The problem at this site is one of mixed chemistry. A helical surface offers a small greasy patch, but acidic side chains crowd around it and polar groups line the edge. A binder has to cover the grease, answer the negative charge and satisfy the polar groups, all with a few loops. The target is a DUF7344 domain-containing protein from Halobacteria, and the binder is a nanobody.

Target sequence: MVALKTVFELLENERRRYALYYLYERDGPVPIEDVVETVERWETDGDGRVLDDGSFEEIALELQHRHLPRSAEVEFVQYDPSQNVVQINGSPPEFDAFVTIAKLLESPDD
Starting nanobody sequence: QVQLVESGGGLVQVGGSLRLSCVVSGSTISRALLGWYRQAPGKRREMVADILSRGDTYYAGSVKGRFTISRDNAKKTSYLQMNNVKPEDTGVYYCRLLRRRTYWGQGTQVTVSS

The two are predicted to dock like this:
Amino acid sequence: MVALKTVFELLENERRRYALYYLYERDGPVPIEDVVETVERWETDGDGRVLDDGSFEEIALELQHRHLPRSAEVEFVQYDPSQNVVQINGSPPEFDAFVTIAKLLESPDD
Amino acid sequence: QVQLVESGGGLVQVGGSLRLSCVVSGSTISRALLGWYRQAPGKRREMVADILSRGDTYYAGSVKGRFTISRDNAKKTSYLQMNNVKPEDTGVYYCRLLRRRTYWGQGTQVTVSS
């Protein structure tokens, strides 16, 4: 069981919750570069801006040094920087409910 | 094919300095995140430093103020200047390139002797 406050803190930042949306729908460890590529794509879809290759490295840096370490403070997010992989495994029902609803309402993959 | 080749490792006395280099071939490094990682015997590989193509840097707390990462995009090269080295800095140092995929070098041994 995870505190509701913790779930809201995980989902408050757009880049972090986009990473968590993607990870939630994957089984097993995900290469960080796949997470970055997905987040990059989702951040550009509503904007009309042409996203250059510099955004990939900036998203990668921020995920690696801020969002993934922060997310891995809970036991159901495992981030292994030595293997450059991350996963959600064993998430509690509170997280499952909020991440599912949040992704549905935000629709980043539209 | 992308290759990362580290050099500059070796023996260094406690408190001394050493400079590592990593040359990238087979890819541009513009808009790529370059980094240095290290692995001590029996431990997991850990991040030491990362650097953006624009030059912004990030360091592990254990090396902050002692190590400096830099890059030369024209030479496709990353550098790690290691100053005031400590015994716990001993390990194999790996260059990493993150540009759509992750690429690792073969590693270069750094041994800090007292």

Both chains are numbered straight through from their first residue. On the target, the greasy patch is I32, V36, F56, A60 and L61. The acids are E33, D34, E37, D53, E57 and E58, and the polar rim includes Q64, H65, S82 and N84. On the binder, the three CDR loops do most of the work, with some help from the framework. Structures and binding effects alike are model predictions here, so experiments may show something different. We compare each variant with the parent, meaning the best design so far.

We begin with a pair, L52N and R96T. In the parent, the binder's L52, in CDR2, rests against target residues E57, E58 and L61. R96, in CDR3, hydrogen-bonds to Q64 and N84. With L52N and R96T installed, the binder is predicted to prove far inferior, so the parent stays. Neither new residue gets a reliable placement. Asparagine gives up leucine's greasy surface and threonine gives up arginine's charge and reach, which may both hurt, but the pair can't be split.

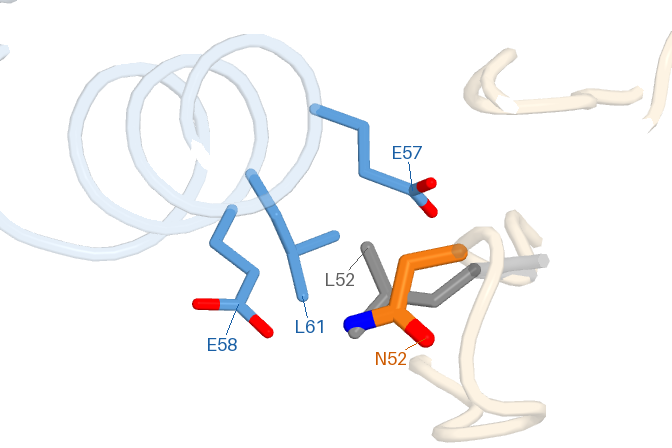
L52N laid onto the earlier design's pose, with the old side chain gray, the new one orange, and target residues E57, E58 and L61 blue. Throughout, dashed lines are the polar contacts of just the one model drawn; only those that persist from model to model count as bonds in the text.

Next, R101Q, a single swap in CDR3. The parent's R101 only grazes the target's E33. For binding to the target, R101Q is predicted to be neutral, and the parent stays. Q101 grazes E33 just as lightly. The swap removes a positive charge near an acid, but a side chain that makes so little contact probably has little to lose.

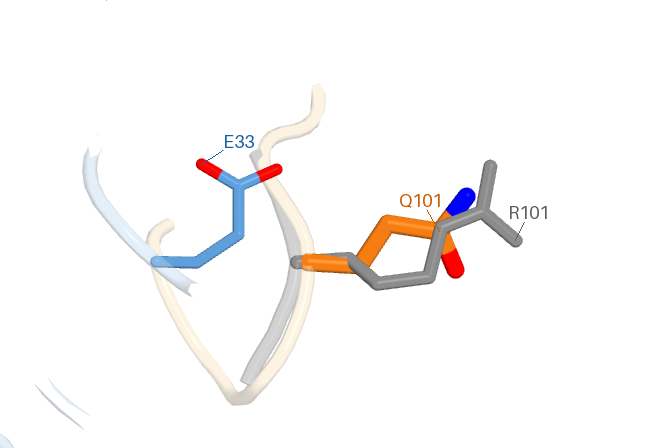
R101Q beside target residue E33.

Now CDR1, and R31N. The parent's R31 lies against D53 on the target and forms a salt bridge with it. Looked at R31N today. Predicted call: does nothing to binding. The parent stays. N31 still touches D53 without the salt bridge, and the backbone of neighboring A32 picks up a hydrogen bond to E57. That new bond may offset the lost charge pair.

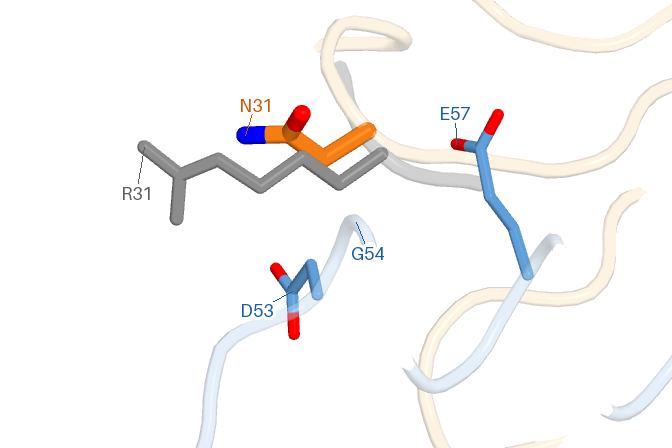
R31N near target residues D53, G54 and E57.

L52N comes back with a different partner, A32S. L52 has the same contacts as before, with E57, E58 and L61, while A32 merely brushes E57. The predicted entry for L52N with A32S lists its effect on binding as unfavorable, and the parent stays. Again, neither new residue settles into a dependable position. Swapping a greasy leucine for polar asparagine beside L61 is a plausible cause, though A32S could contribute.

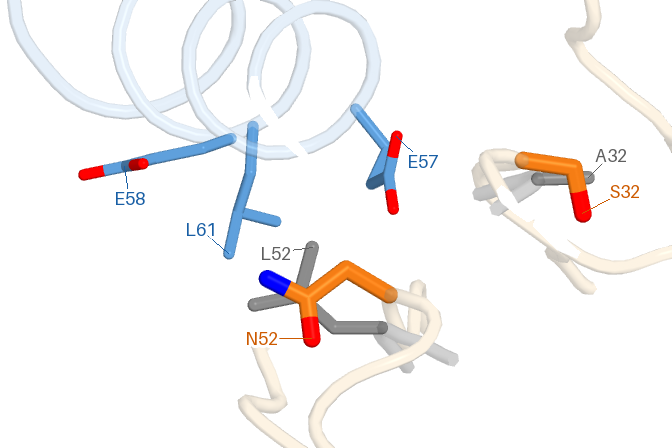
L52N and A32S, with target residues E57, E58 and L61.

Back to position 31, this time with R31H. The starting point is the same arginine, in contact and in a salt bridge with D53. The binder is changed by R31H, and what follows for binding is, by prediction, no net effect. The parent stays. H31 keeps the contact with D53 but not the salt bridge, and D50 in CDR2 now touches the target's H65. As with asparagine, the D53 salt bridge seems dispensable in this parent.

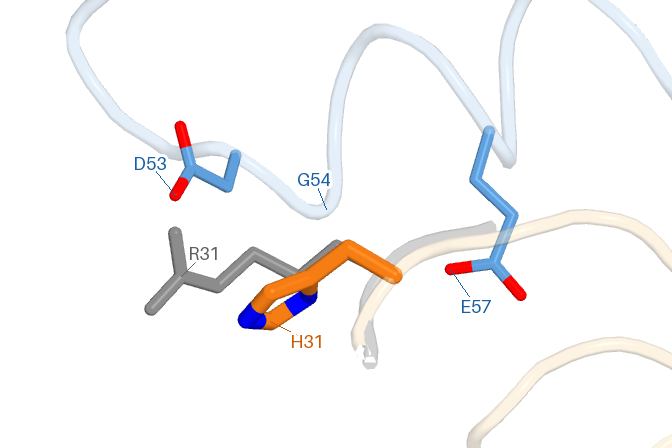
R31H near target residues D53, G54 and E57.

Two acids go in next, L33D and R99E. The parent's L33, in CDR1, sits on A60 and L61, and R99, in CDR3, has a salt bridge with D53. Predicted affinity class for L33D with R99E: badly compromised. The parent stays, and neither new side chain is placed with any certainty. Both swaps add negative charge to a binder facing an acidic surface, and one also removes a greasy contact. Repulsion is the likely theme, but we can't say which swap costs more.

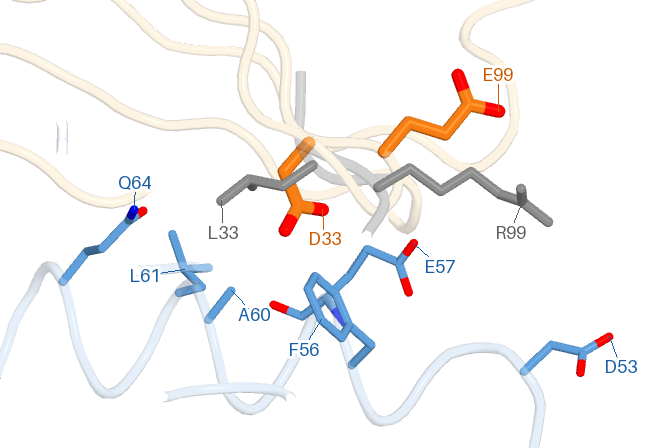
L33D and R99E, with target residues D53, F56, E57, A60, L61 and Q64.

Position 99 returns in another pair, R99K and T102I. R99 holds its salt bridge with D53. T102, also in CDR3, hydrogen-bonds to E33 and N84 and makes a backbone hydrogen bond to E33. With R99K and T102I installed, the binder is predicted to prove superior, and this variant becomes the parent. I102 now nestles against I32, E33 and N84. K99 has no lasting contact, A32's backbone bonds to E57, and R45 leaves S82. A greasy side chain beside I32 is a reasonable explanation, but the two swaps arrive together and share the credit.

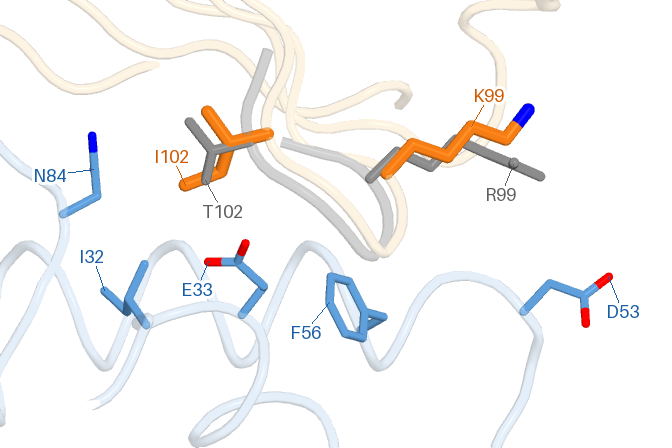
R99K and T102I, with target residues I32, E33, D53, F56 and N84.

On that new parent we try L33Y with L98I. L33 still covers A60 and L61, while L98, in CDR3, leans on F56. For binding to the target, L33Y with L98I is predicted to be strongly detrimental, and the parent stays. The model can't place either residue convincingly. Tyrosine is bulkier than leucine and carries a polar hydroxyl, so it may suit the greasy spot poorly. L98I might matter too, and nothing here separates them.

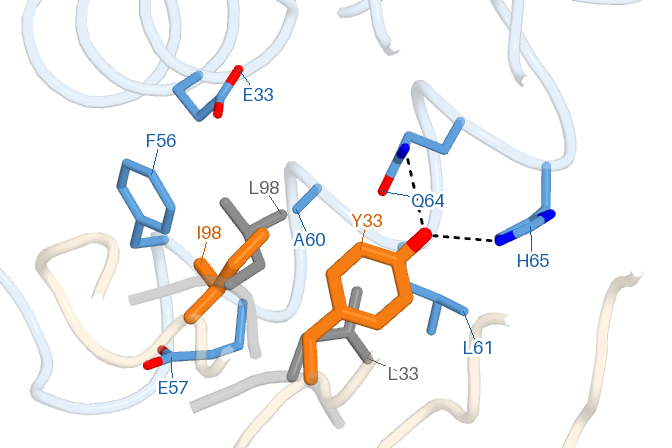
L33Y and L98I, with target residues E33, F56, E57, A60, L61, Q64 and H65.

Position 98 again, now alone, with L98W. The leucine being replaced touches only F56. Looked at L98W today. Predicted call: enhances binding. It becomes the parent. W98 spreads over I32, E33, V36, F56 and A60. Y37 and D50 each gain a hydrogen bond to Q64, and I102's backbone gains one to E33. In exchange, L33 gives up A60 and L61, and A32's backbone loses E57. A large aromatic plausibly covers far more of the greasy patch than leucine can.

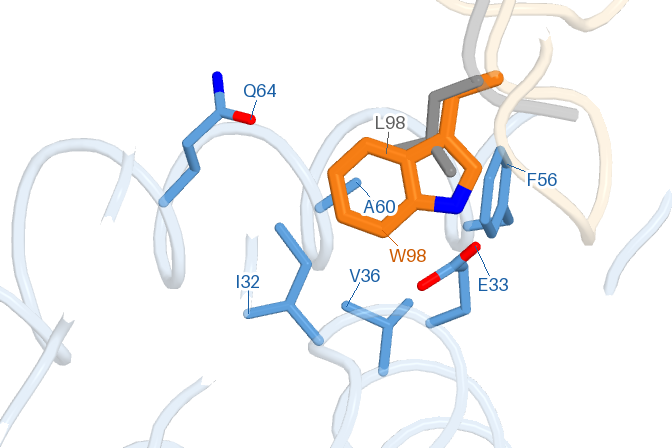
L98W over target residues I32, E33, V36, F56, A60 and Q64.

The next pair is S53A and R100I. S53, in CDR2, hydrogen-bonds to E57 through both its side chain and its backbone. R100, in CDR3, now forms a salt bridge with E37. The predicted entry for S53A with R100I lists its effect on binding as highly unfavorable, so the parent stays. A53 keeps the backbone bond only, I100 does no more than skim E33 and F56, and A32's backbone bonds to E57 again. Losing a positive charge opposite an acid is a likely cost, though the missing serine hydroxyl may add to it.

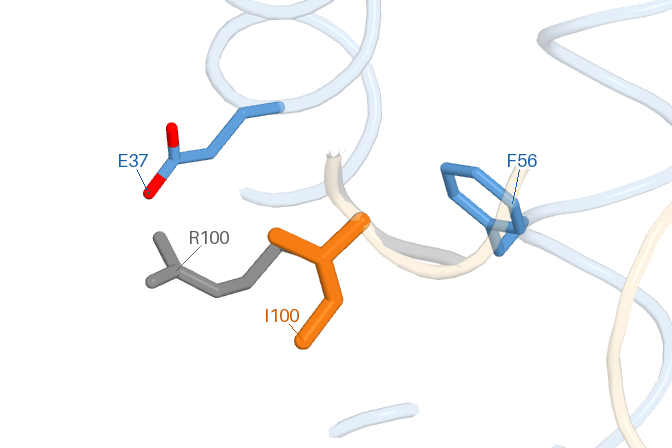
R100I, with target residues E37 and F56.

Now Y58A with I102T. Y58, in CDR2, covers L61 and H65. I102 touches I32, E33 and N84, and its backbone bonds to E33. The binder is changed by Y58A and I102T, and what follows for binding is, by prediction, severe impairment. The parent stays, and neither residue has a trustworthy position. Both swaps shed nonpolar surface, which probably weakens the fit, but the share of each is unknown.

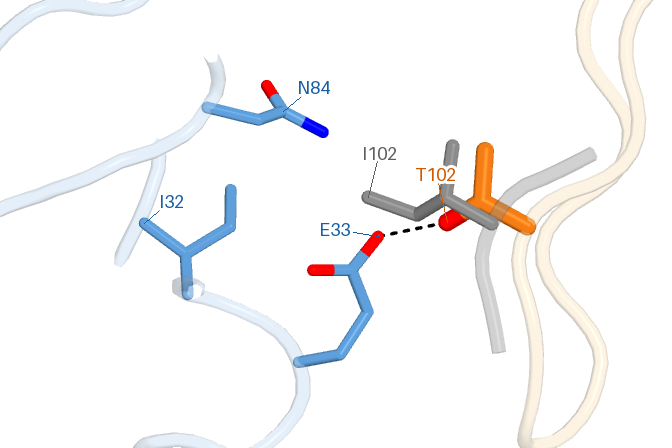
I102T, with target residues I32, E33 and N84.

Positions 31 and 102 then change together, as R31K and I102F. In this parent R31 has only fleeting contact with F56 and E57, while I102 holds the contacts just described. Predicted affinity class for R31K with I102F: improved. This variant becomes the parent. K31 forms a salt bridge with D53, and F102 keeps every contact isoleucine had. W98 extends to Q64, and R101's side chain hydrogen-bonds to the backbone of E33. The recovered charge pair and the larger greasy side chain could each help, and we can't divide the gain.

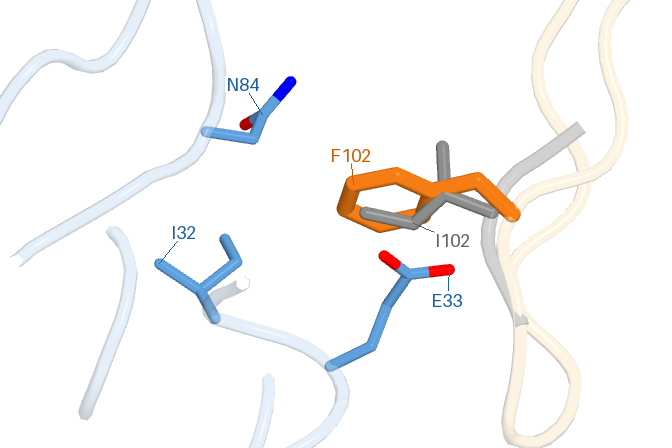
I102F, with target residues I32, E33 and N84.

With phenylalanine at 102, we test W98F alone. W98 covers I32, E33, V36, F56, A60 and Q64. With W98F installed, the binder is predicted to prove far inferior, and the parent stays. F98 holds on to V36, F56 and A60 and adds E57, but it loses I32, E33 and Q64. K31's salt bridge with D53 goes, as does D50's hydrogen bond to Q64, and R44 leaves S82. New contacts from L33 to E57, D50 to L61 and R100 to F56 don't make up for it. The smaller aromatic ring probably can't cover the same ground here.

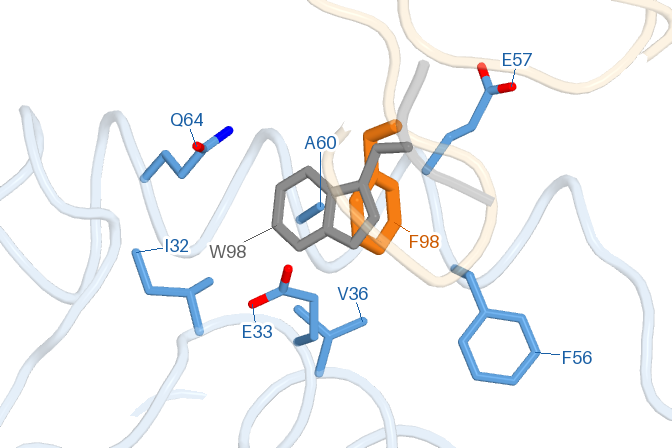
W98F over target residues I32, E33, V36, F56, E57, A60 and Q64.

Position 96 gets a test of its own with R96S. In this parent R96 hydrogen-bonds to Q64. For binding to the target, R96S is predicted to be strongly detrimental, and the parent stays. S96 has no dependable placement. Serine is shorter and uncharged, so it likely can't replace arginine at the polar rim.

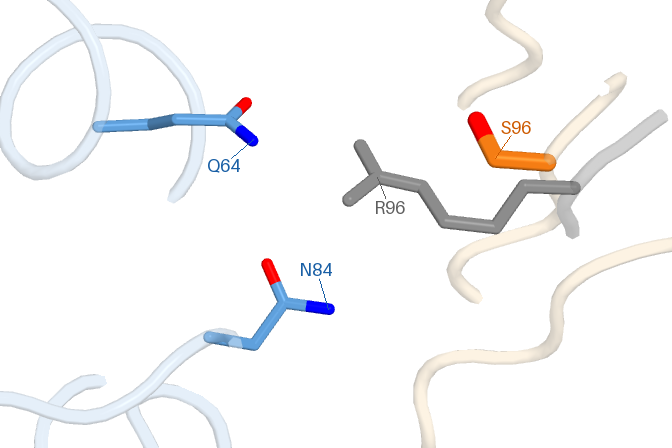
R96S, with target residues Q64 and N84.

R100E is next, also alone. R100 has its salt bridge with E37. Looked at R100E today. Predicted call: reduces binding. The parent stays. E100 has only a glancing contact with E33, and R101 loses both its contact with E33 and its hydrogen bond to that residue's backbone. Putting a negative charge where a positive one met an acid probably creates repulsion.

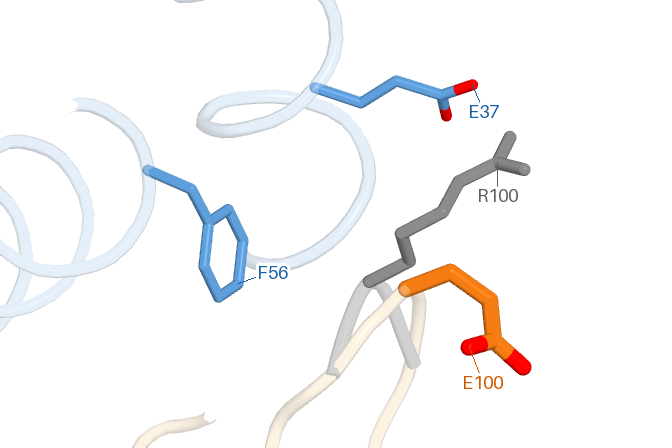
R100E, with target residues E37 and F56.

W98F now returns alongside F102I. The parent's W98 and F102 have the contacts we know, six target residues for the first and I32, E33 and N84 for the second. The predicted entry for W98F with F102I lists its effect on binding as null, and the parent stays. This time F98 keeps all six contacts, and I102 keeps those of F102. L33 regains A60 and L61, and A32's backbone regains E57, while Y37, D50 and R101 each lose a hydrogen bond. Since W98F alone does so badly, the two positions probably have to fit each other in size.

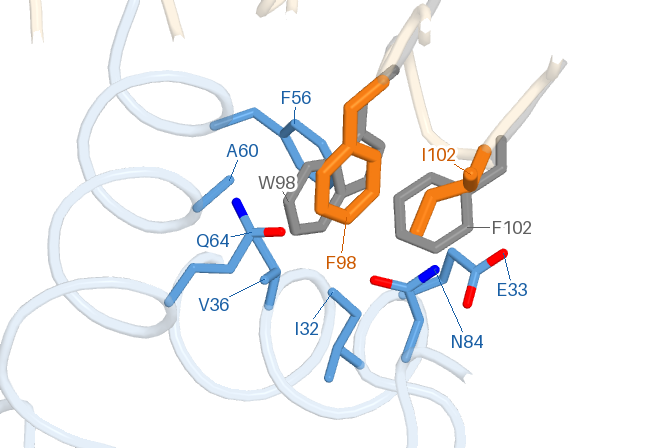
W98F and F102I, with target residues I32, E33, V36, F56, A60, Q64 and N84.

Then comes L33F with R100K. L33 now has only slight contact with E57 and A60, and R100 pairs with E37. The binder is changed by L33F and R100K, and what follows for binding is, by prediction, severe impairment. The parent stays. Yet F33 covers A60 and L61, while K100 forms a salt bridge with E40 and touches F56. These contacts look respectable and don't explain the result.

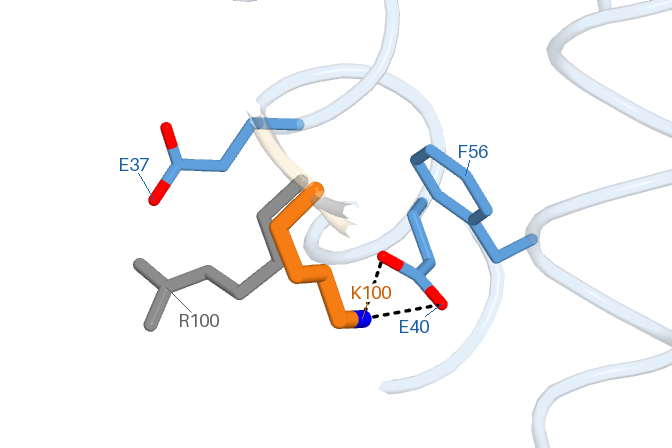
R100K, with target residues E37, E40 and F56.

So the best design overall is the R31K and I102F variant. It carries K31, W98, K99 and F102, and is predicted to be far better than the starting nanobody.

Final nanobody sequence: QVQLVESGGGLVQVGGSLRLSCVVSGSTISKALLGWYRQAPGKRREMVADILSRGDTYYAGSVKGRFTISRDNAKKTSYLQMNNVKPEDTGVYYCRLWKRRFYWGQGTQVTVSS

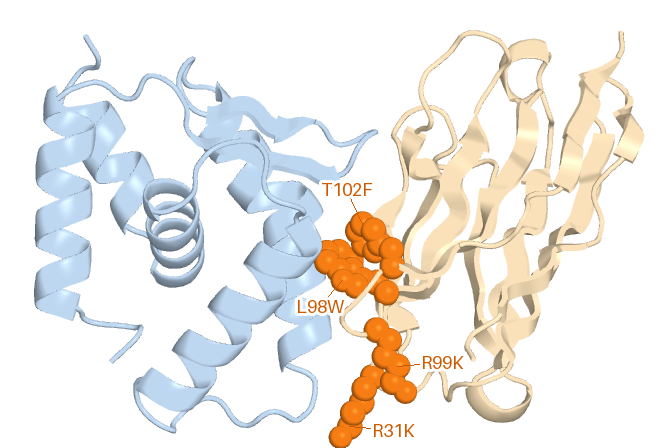
The whole final complex, with the target pale blue, the binder pale orange, and the side chains that differ from the start shown as orange spheres.

What does this target want from a binder? The predictions favor a greasy center held in place by positive charge. Position 98 carries that center. It wants a large aromatic, and tryptophan beats leucine in a clean single swap. Phenylalanine holds level only with isoleucine at 102, so choose those two positions together. Position 102 seems to want a greasy side chain near I32, isoleucine or phenylalanine rather than threonine, though every swap there came with a partner.

Around the center, keep arginine at 96 for the polar rim and at 100 for the acids. R96S and R100E both lose ground on their own, and no replacement tried at 100 does well, even lysine, though that one came with L33F. Position 31 is forgiving: asparagine and histidine cost nothing in the starting design, and lysine sits in the best one. R101Q was neutral at the start, but R101 has since gained contacts with E33, D34 and E37, so that result may not carry over.

Some advice stays tentative because the swaps came in pairs. Leucine looks safest at 33 and 52, tyrosine at 58 and serine at 53, while lysine at 99 is acceptable without a lasting contact of its own. Above all, the predictions advise against adding negative charge to the binder where it faces these acids, and against trimming the side chains that cover the greasy patch.